Biochemist: What surface does this minibinder cover on its target, Endonuclease VII?

The target sequence is MQPIKTCVACGEIKPLEFYTKNAASPDGHIGTCKACKAKQQRERRLKAKAASVPTDKALKDAKRRRNNHLKVNYGIDELTYRKMYEEQHGVCAICKHPESIAGRQLCVDHSHITGDVRGLLCSNCNRGIGLLKDSPELLRNAFHYLTGKL

The starting binder, of 77 residues, is SKEEKLKKKAEELAKIIVPSIPSAEVLREHKDEYLHWLIGQVYEDLKEEFPEEEARRLAARVAEEVYDQLLEELESQ

In silico complex, binder last:
């Protein structure tokens, strides 16, 4: 007969294989079955998410910092950024994908020559055109290289 | 099944956090901040079930769904 154990969380009687091993326990297994442990972990994560919902103060502080950042670096405000974002449907103007790095926003792209804001780009496309010196000629040459070098 | 799974995740998250949102007006006023936060939360969930690159791509889509459901719930009250 397989050894059995009563789960301290759900009260069900199950073989020890349904309990995670723990060398510190008398029978080598924890008292909460694997199913209950997974449920408890999911509930704990959901509670943490609910508790981490941004407060009104935190939102106002973040908005102020973001407006200052946009104004200092690009001469625009949050409303202007939002308008561009909506006009682009939330995706990069070049690759047409959303920002690939979780938790990051599309970058404001501007001309190094005129200073004008051109649009919003994902981090990869923004870096990519910058590494090619914002040069349409270099980008055109790169296109021809890739399509003509098969 | 994948679309059903994603919709279910959005529904579950929206249900849990709606009590913590002050109002539909606050949610609209701070849309970008809430979306940014939601993307992070959704990514943390998706990275456990999908490859990291796919989880990153899907996080924005699901976060927008969660945002829309939050508005819908708050406006129906």
């Amino acid at each position: 007969m397989q050894p059995i154990k009563t789960c301290v969380a759900c009260g069900e009687i199950k073989p020890l294989e349904f309990y995670t091993k723990n060398a510190a326990s008398p029978d080598g297994h924890i008292g909460t079955c694997k199913a209950c442990k997974a449920k408890q972990q999911r509930e704990r994560r959901l509670k943490a998410k609910a508790a981490s919902v941004p407060t009104d103060k935190a939102l106002k502080d973040a908005k102020r910092r973001r407006n200052n950042h946009l104004k200092v670096n690009y001469g625009i405000d949050e409303l202007t950024y939002r308008k561009m974002y909506e006009e682009q449907h939330g995706v990069c103007a070049i690759c047409k994908h959303p920002e690939s790095i979780a938790g990051r926003q599309l970058c404001v792209d501007h001309s190094h020559i005129t200073g004008d804001v051109r649009g919003l780009l994902c981090s990869n496309c923004n870096r990519g055109i910058g590494l090619l010196k914002d040069s349409p000629e270099l980008l055109r040459n790169a296109f021809h290289y890739l399509t003509g070098k098969l | 099944s994948k679309e059903e799974k994603l919709k279910k995740k959005a529904e579950e998250l929206a249900k849990i956090i709606v009590p913590s949102i002050p109002s539909a007006e606050v949610l609209r006023e701070h849309k970008d901040e809430y979306l940014h936060w939601l993307i992070g939360q959704v990514y943390e969930d998706l990275k456990e079930e999908f490859p990291e690159e796919e989880a990153r791509r899907l996080a924005a889509r699901v976060a927008e769904e969660v945002y829309d459901q939050l508005l819908e719930e708050l406006e129906s009250q």

Structural biologist: It covers a mostly helical surface where lysines and arginines lie among hydrophobic side chains. The binder's first helix rests against target Leu46, Ala50 and Val53, while its second reaches target Lys49, Leu59 and Arg82. Every structure and outcome we discuss is a computational prediction, with no measurement behind it.

Biochemist: Each round is compared with the baseline, the best design so far. We begin with D45P, in the binder's second helix, where Asp45 forms a salt bridge with target Lys49. What happens?

Structural biologist: Predicted binding is reduced, so Asp45 stays. The variant cannot be placed reliably on the target. Proline removes the charge and also disrupts helical hydrogen bonding, and either could be responsible.

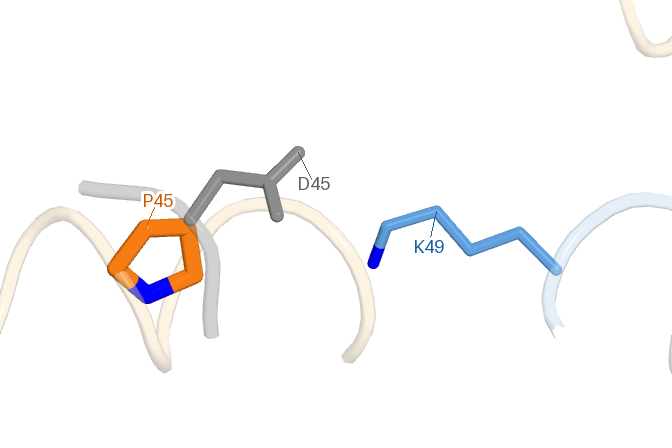
D45P near target Lys49, with the variant laid onto the earlier pose, the old side chain gray, the new one orange and the target residue blue. Dashes in these pictures mark polar contacts in a single prediction; a bond that most other predictions lack is treated as absent in the text.

Biochemist: What about L13D? Binder Leu13, in the first helix, only grazes target Lys49.

Structural biologist: That is a large predicted loss, and leucine remains. No dependable bound arrangement emerges. So faint a contact hardly explains this; perhaps leucine supports the binder's own fold, which a charged, poor helix former would unsettle.

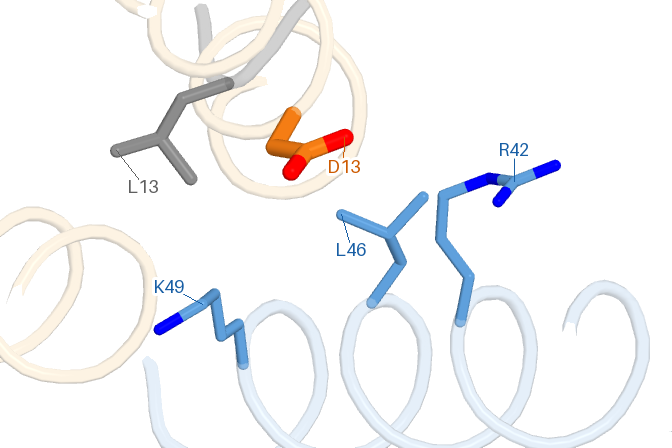
L13D, with the variant laid onto the earlier pose, beside target Arg42, Leu46 and Lys49.

Biochemist: Binder Gln41, in the second helix, hydrogen-bonds to target Lys49 through both backbone and side chain. How does Q41L fare?

Structural biologist: Predicted binding is essentially unchanged, and the baseline stands. Leucine packs against that lysine instead, and the binder shifts. New packing, including binder Leu13 against target Leu46, may offset the lost hydrogen bonds.

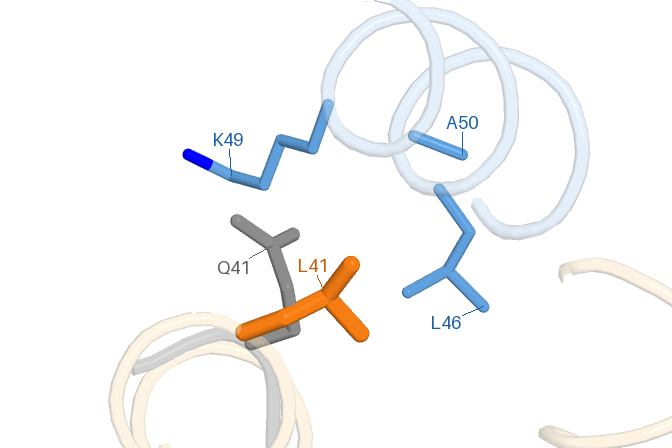
Q41L, with the old binder laid onto the new pose, beside target Leu46, Lys49 and Ala50.

Biochemist: Earlier in that helix, His30 lies against target Leu59 and Lys60. What does H30N do?

Structural biologist: It gives a predicted gain and becomes the baseline. Asparagine still touches Leu59 and adds a hydrogen bond to target Lys63, which also engages binder Glu33 and the backbone of Glu29. The compact amide probably helps hold that lysine among several partners.

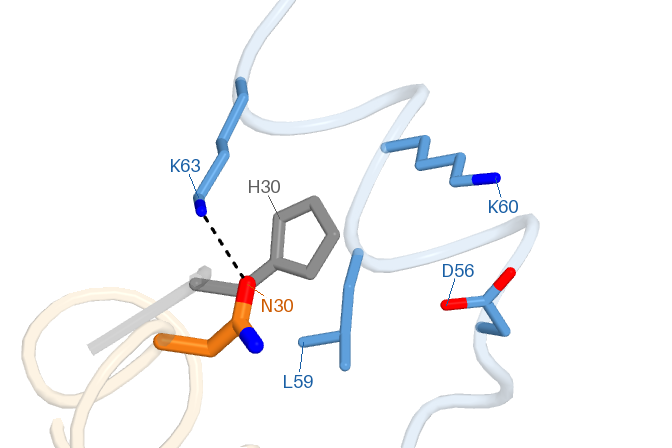
H30N with target Asp56, Leu59, Lys60 and Lys63.

Biochemist: And S20N, where the binder's first helix meets target Val53?

Structural biologist: It is predicted to be harmless, but is not carried forward. Asparagine keeps that contact and hydrogen-bonds to the backbone of target Ala50. Serine makes such a bond in the starting design, so the two may do much the same job.

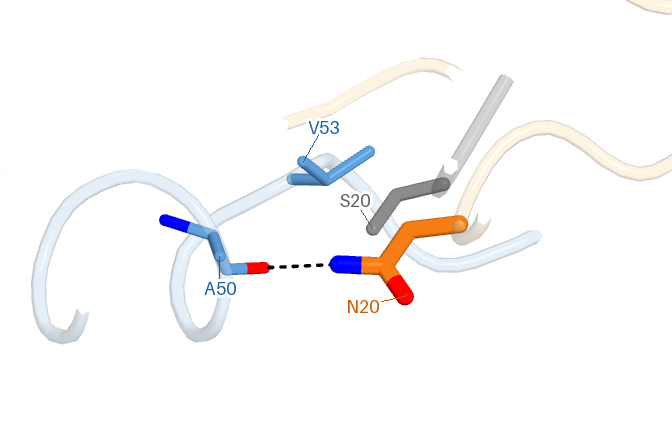
S20N with target Ala50 and Val53.

Biochemist: In the second helix, binder Glu29 bonds to target Lys63 through its backbone. Does E29D matter?

Structural biologist: The two are about level in silico, so glutamate stays. The hydrogen bond persists, as one would expect when only the side chain is shortened.

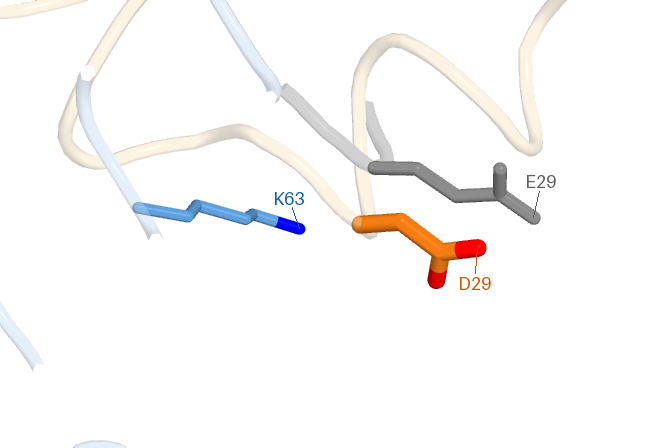
E29D with target Lys63.

Biochemist: Nearby, binder Asp32 forms a salt bridge with target Arg82 and sits close to target Glu78. What comes of D32I?

Structural biologist: Predicted binding is improved, and Ile32 joins the baseline. The binder shifts, with isoleucine nestling against target Tyr81, Arg82 and Tyr85, while binder Glu33 takes over the salt bridge. The likely benefit is nonpolar packing on the rings and the arginine's stem, plus relief from repulsion by Glu78.

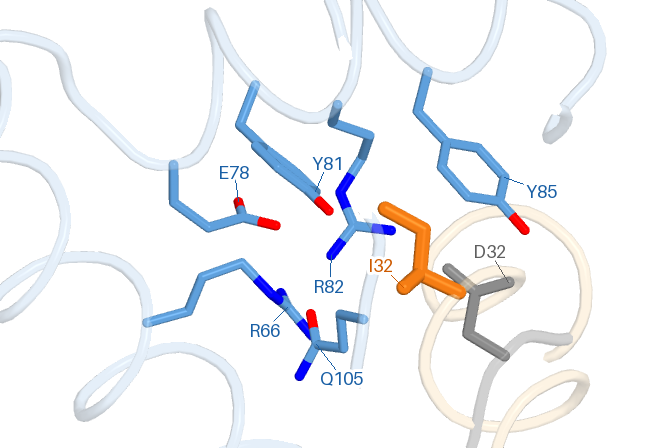
D32I with target Arg66, Glu78, Tyr81, Arg82 and Tyr85.

Biochemist: Binder Ile21 sits in a loop, just brushing target Val53. What about I21L?

Structural biologist: There is no appreciable predicted change, and isoleucine is retained. Leucine is just as peripheral, so swapping these similar side chains presumably offers the target nothing new.

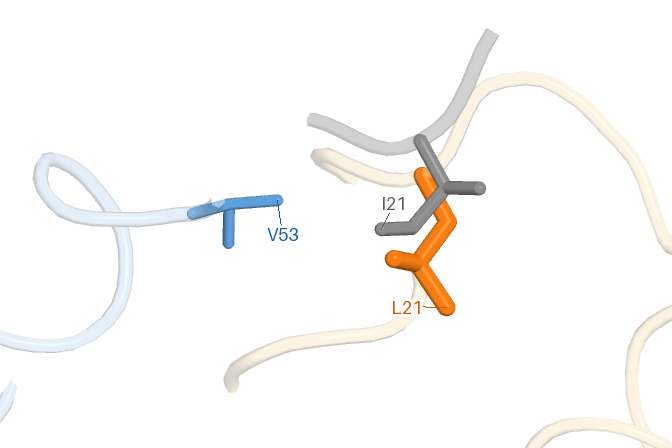
I21L with target Val53.

Biochemist: Binder Glu33, in the second helix, touches target Leu59 and Lys63, pairs with Arg66 and Arg82, and lies near Glu78. How does E33R do?

Structural biologist: It is predicted to be very harmful and is dropped. The binder's placement becomes uncertain, leaving no new contacts to trust. Reversing the charge probably turns attraction to the two arginines into repulsion, outweighing any benefit near Glu78.

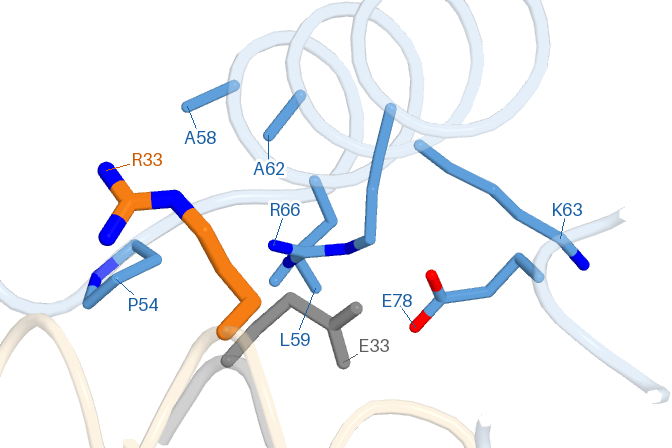
E33R with target Leu59, Lys63, Arg66 and Glu78.

Biochemist: What about N30E? Binder Asn30 touches target Leu59 and hydrogen-bonds to Lys63.

Structural biologist: It underperforms badly in silico, so Asn30 stays. Glutamate keeps the Leu59 contact but loses the bond to Lys63, despite their opposite charges. The binder moves, and its Glu12 loses a salt bridge with target Arg42. Length and hydrogen-bond geometry seem to count for more than charge here.

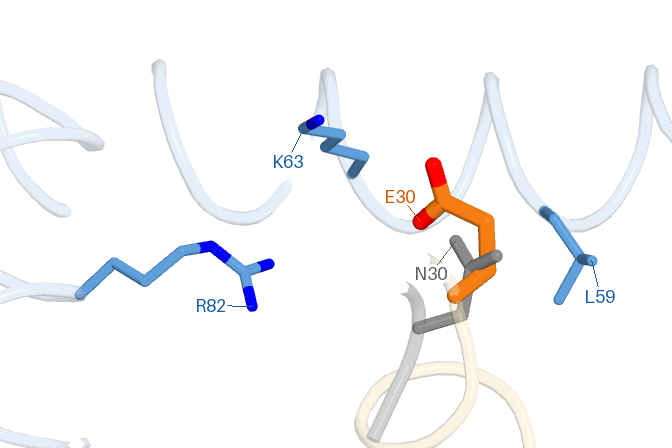
N30E with target Leu59, Lys63 and Arg82.

Biochemist: And I32E, at the binder residue resting on target Tyr81, Arg82 and Tyr85?

Structural biologist: A predicted loss, leaving Ile32 in place. Glutamate pairs with target Arg66 and hydrogen-bonds to Tyr81, but gives up packing on Arg82 and Tyr85. Like the original aspartate, it puts negative charge near target Glu78, which supports a preference for a hydrophobic residue.

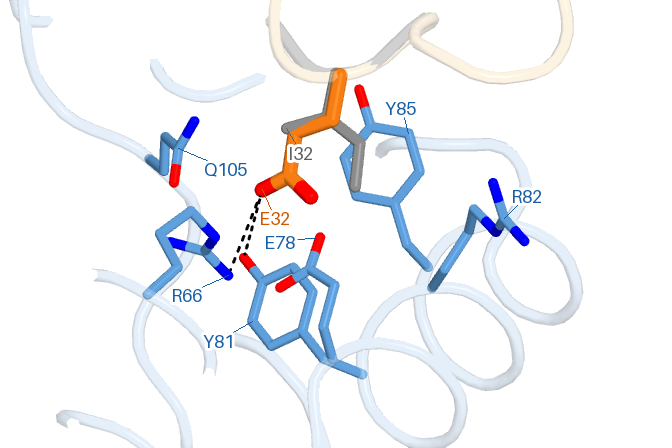
I32E with target Arg66, Glu78, Tyr81, Arg82 and Tyr85.

Biochemist: Back at binder Ser20, against target Val53, what does S20E do?

Structural biologist: This mutation is predicted to be harmful, and serine is kept. Glutamate contacts target Ala50 and Val53, but farther away binder Asn30 loses its bond to target Lys63. A longer, charged side chain may suit this nonpolar spot less well than serine or asparagine.

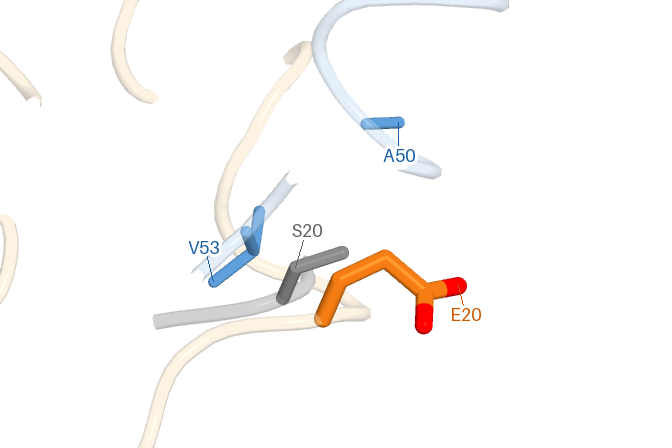
S20E with target Ala50 and Val53.

Biochemist: The backbone of binder Glu29 now bonds to target Lys63 and Arg82. What happens with E29S?

Structural biologist: Predicted binding holds steady, as does the baseline. Serine preserves both bonds, suggesting that the acidic side chain is dispensable.

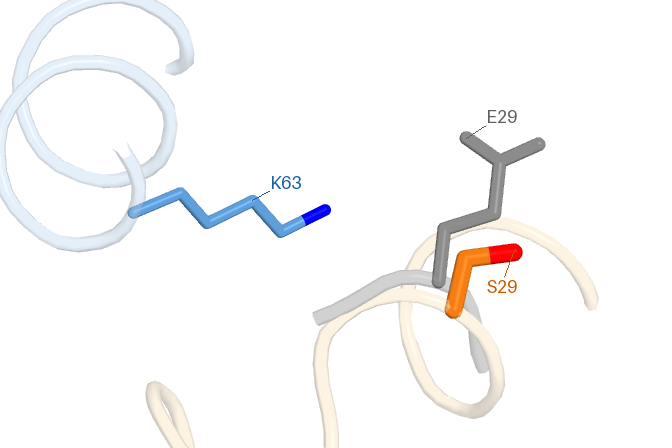
E29S with target Lys63.

Biochemist: And E29Q, starting from those same contacts?

Structural biologist: It is predicted to be neutral and is not adopted. The backbone bond to target Lys63 survives, though the one to Arg82 goes. This position appears to work mainly through its backbone.

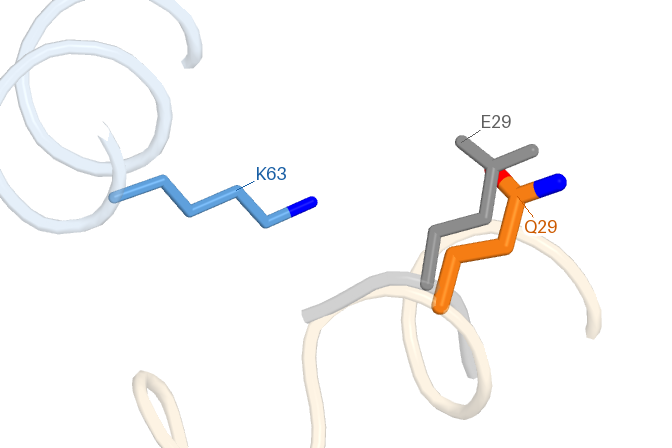
E29Q with target Lys63.

Biochemist: In the binder's third helix, Glu64 only skims target His89 and Pro98. What does E64W bring?

Structural biologist: It outperforms the baseline in silico and replaces it. Tryptophan lies against target Tyr85, Glu86 and His89, and hydrogen-bonds to the His89 backbone. Binder Lys31 gains a salt bridge with Glu86, while binder Glu33 loses its bridge to target Arg82. The broad ring probably covers surface that glutamate leaves unused.

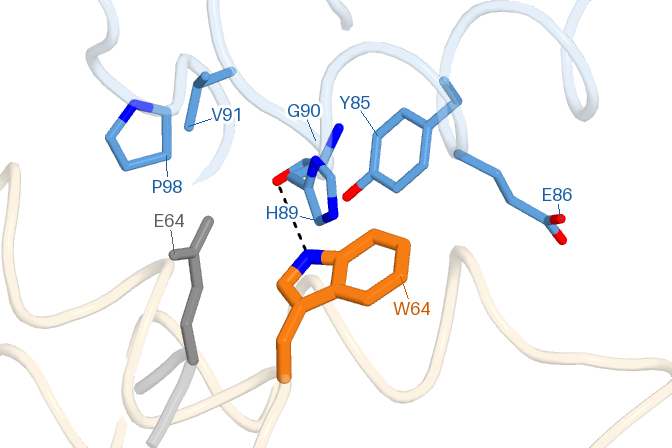
E64W with target Tyr85, Glu86, His89 and Pro98.

Biochemist: The next round combines K9Y, I16A and W64F. In the binder's first helix, Lys9 has no persistent target contact and Ile16 touches target Leu46, while Trp64 sits as you describe. What is the result?

Structural biologist: Together they are predicted to be helpful, and all three enter the baseline. Tyr9 finds no lasting partner on the target, and Ala16 still touches Leu46. Phe64 packs against target Tyr85, His89 and Gly90 without tryptophan's hydrogen bond. Binder Ile17 also reaches target Ala50, perhaps reflecting a closer fit, but no single mutation can take the credit.

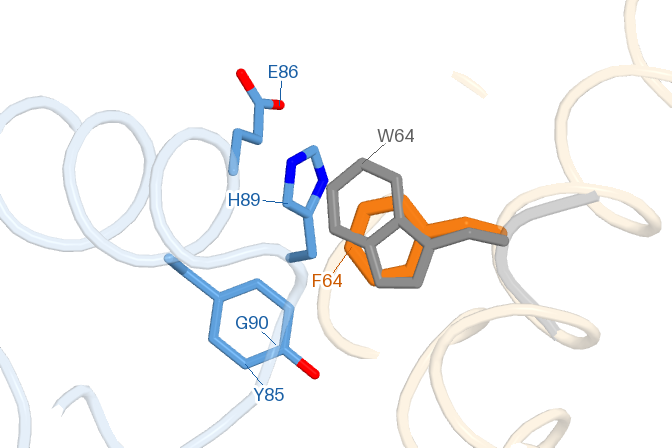
W64F with target Tyr85, Glu86, His89 and Gly90.

Biochemist: How does L13D fare in this baseline, where binder Leu13 rests against target Lys49?

Structural biologist: Predicted binding is reduced, so leucine stays. Aspartate forms a salt bridge with Lys49, yet binder Asn30 loses its bond to target Lys63, and binder His36 loses packing on target Tyr85 and Ser100. As before, leucine may support the binder's shape in a way an ion pair cannot replace.

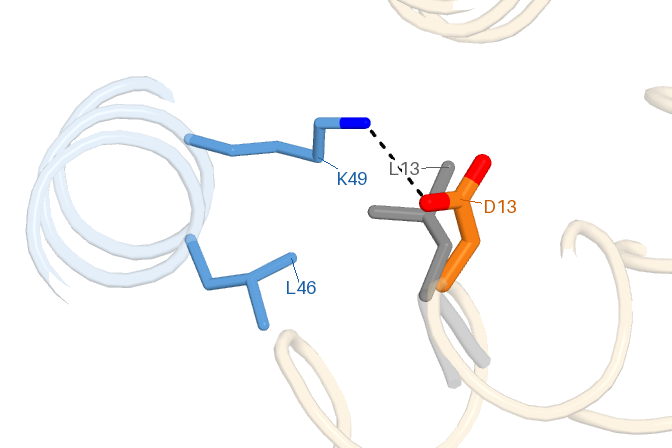
L13D with target Leu46 and Lys49.

Biochemist: Binder Ala16 touches target Leu46. What about A16R?

Structural biologist: It performs about equally in silico, and alanine remains. Arginine keeps that contact and adds a salt bridge with target Glu43. The cost of ordering and partly desolvating a flexible side chain may cancel the attraction.

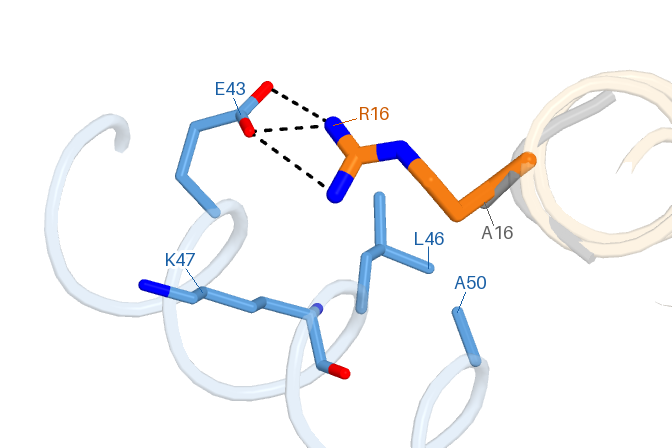
A16R with target Glu43, Leu46, Lys47 and Ala50.

Biochemist: And F64Q, where the binder's ring meets target Tyr85, His89 and Gly90?

Structural biologist: That brings a predicted loss, so Phe64 is kept. Glutamine makes no sustained contact with the target, and binder Lys31 loses packing on target Arg82 and Glu86. Alongside the glutamate and tryptophan results, this suggests the patch prefers an aromatic ring.

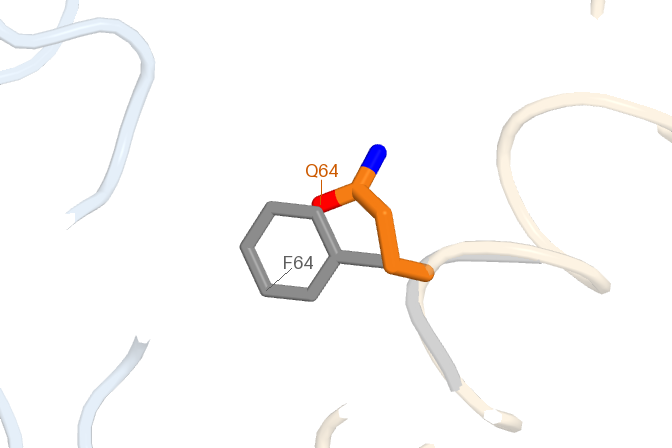
F64Q, with the old binder laid onto the new pose.

Biochemist: Which design comes out best overall?

Structural biologist: The one carrying K9Y, I16A, H30N, D32I and E64F relative to the start. It shows a large predicted gain over that design, and its interface is modelled with confidence.

Its sequence is SKEEKLKKYAEELAKAIVPSIPSAEVLRENKIEYLHWLIGQVYEDLKEEFPEEEARRLAARVAFEVYDQLLEELESQ

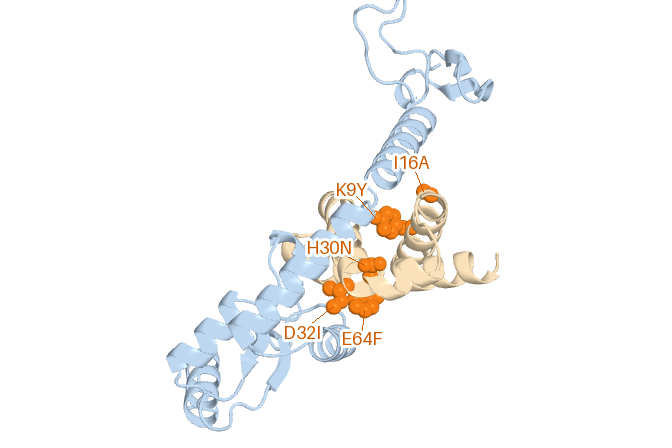
The whole final complex, with the target pale blue, the binder pale orange and side chains that differ from the start as orange spheres.

Biochemist: So what does this target want from a binder?

Structural biologist: The predictions favor an interface centered on the binder's second helix. They prefer a compact amide at position 30 for target Lys63, a hydrophobic side chain at 32 for target Tyr81, Arg82 and Tyr85, and an acid at 33 near target Arg66. Binder Asp45 pairs with target Arg45 and Lys49, and binder Trp37 covers target Val53 and Pro54, although no mutation tests that tryptophan.

On the flanking helices, they favor an aromatic ring at 64 against target Tyr85 and His89, leucine at 13, and a small, neutral polar residue at 20. Binder positions 16, 21, 29 and 41 tolerate the alternatives tried. The predictions argue against acids at 13, 20, 30 and 32, arginine at 33, proline at 45, and glutamine or glutamate at 64. An added salt bridge is not enough to expect tighter binding, especially when it comes at the cost of packing.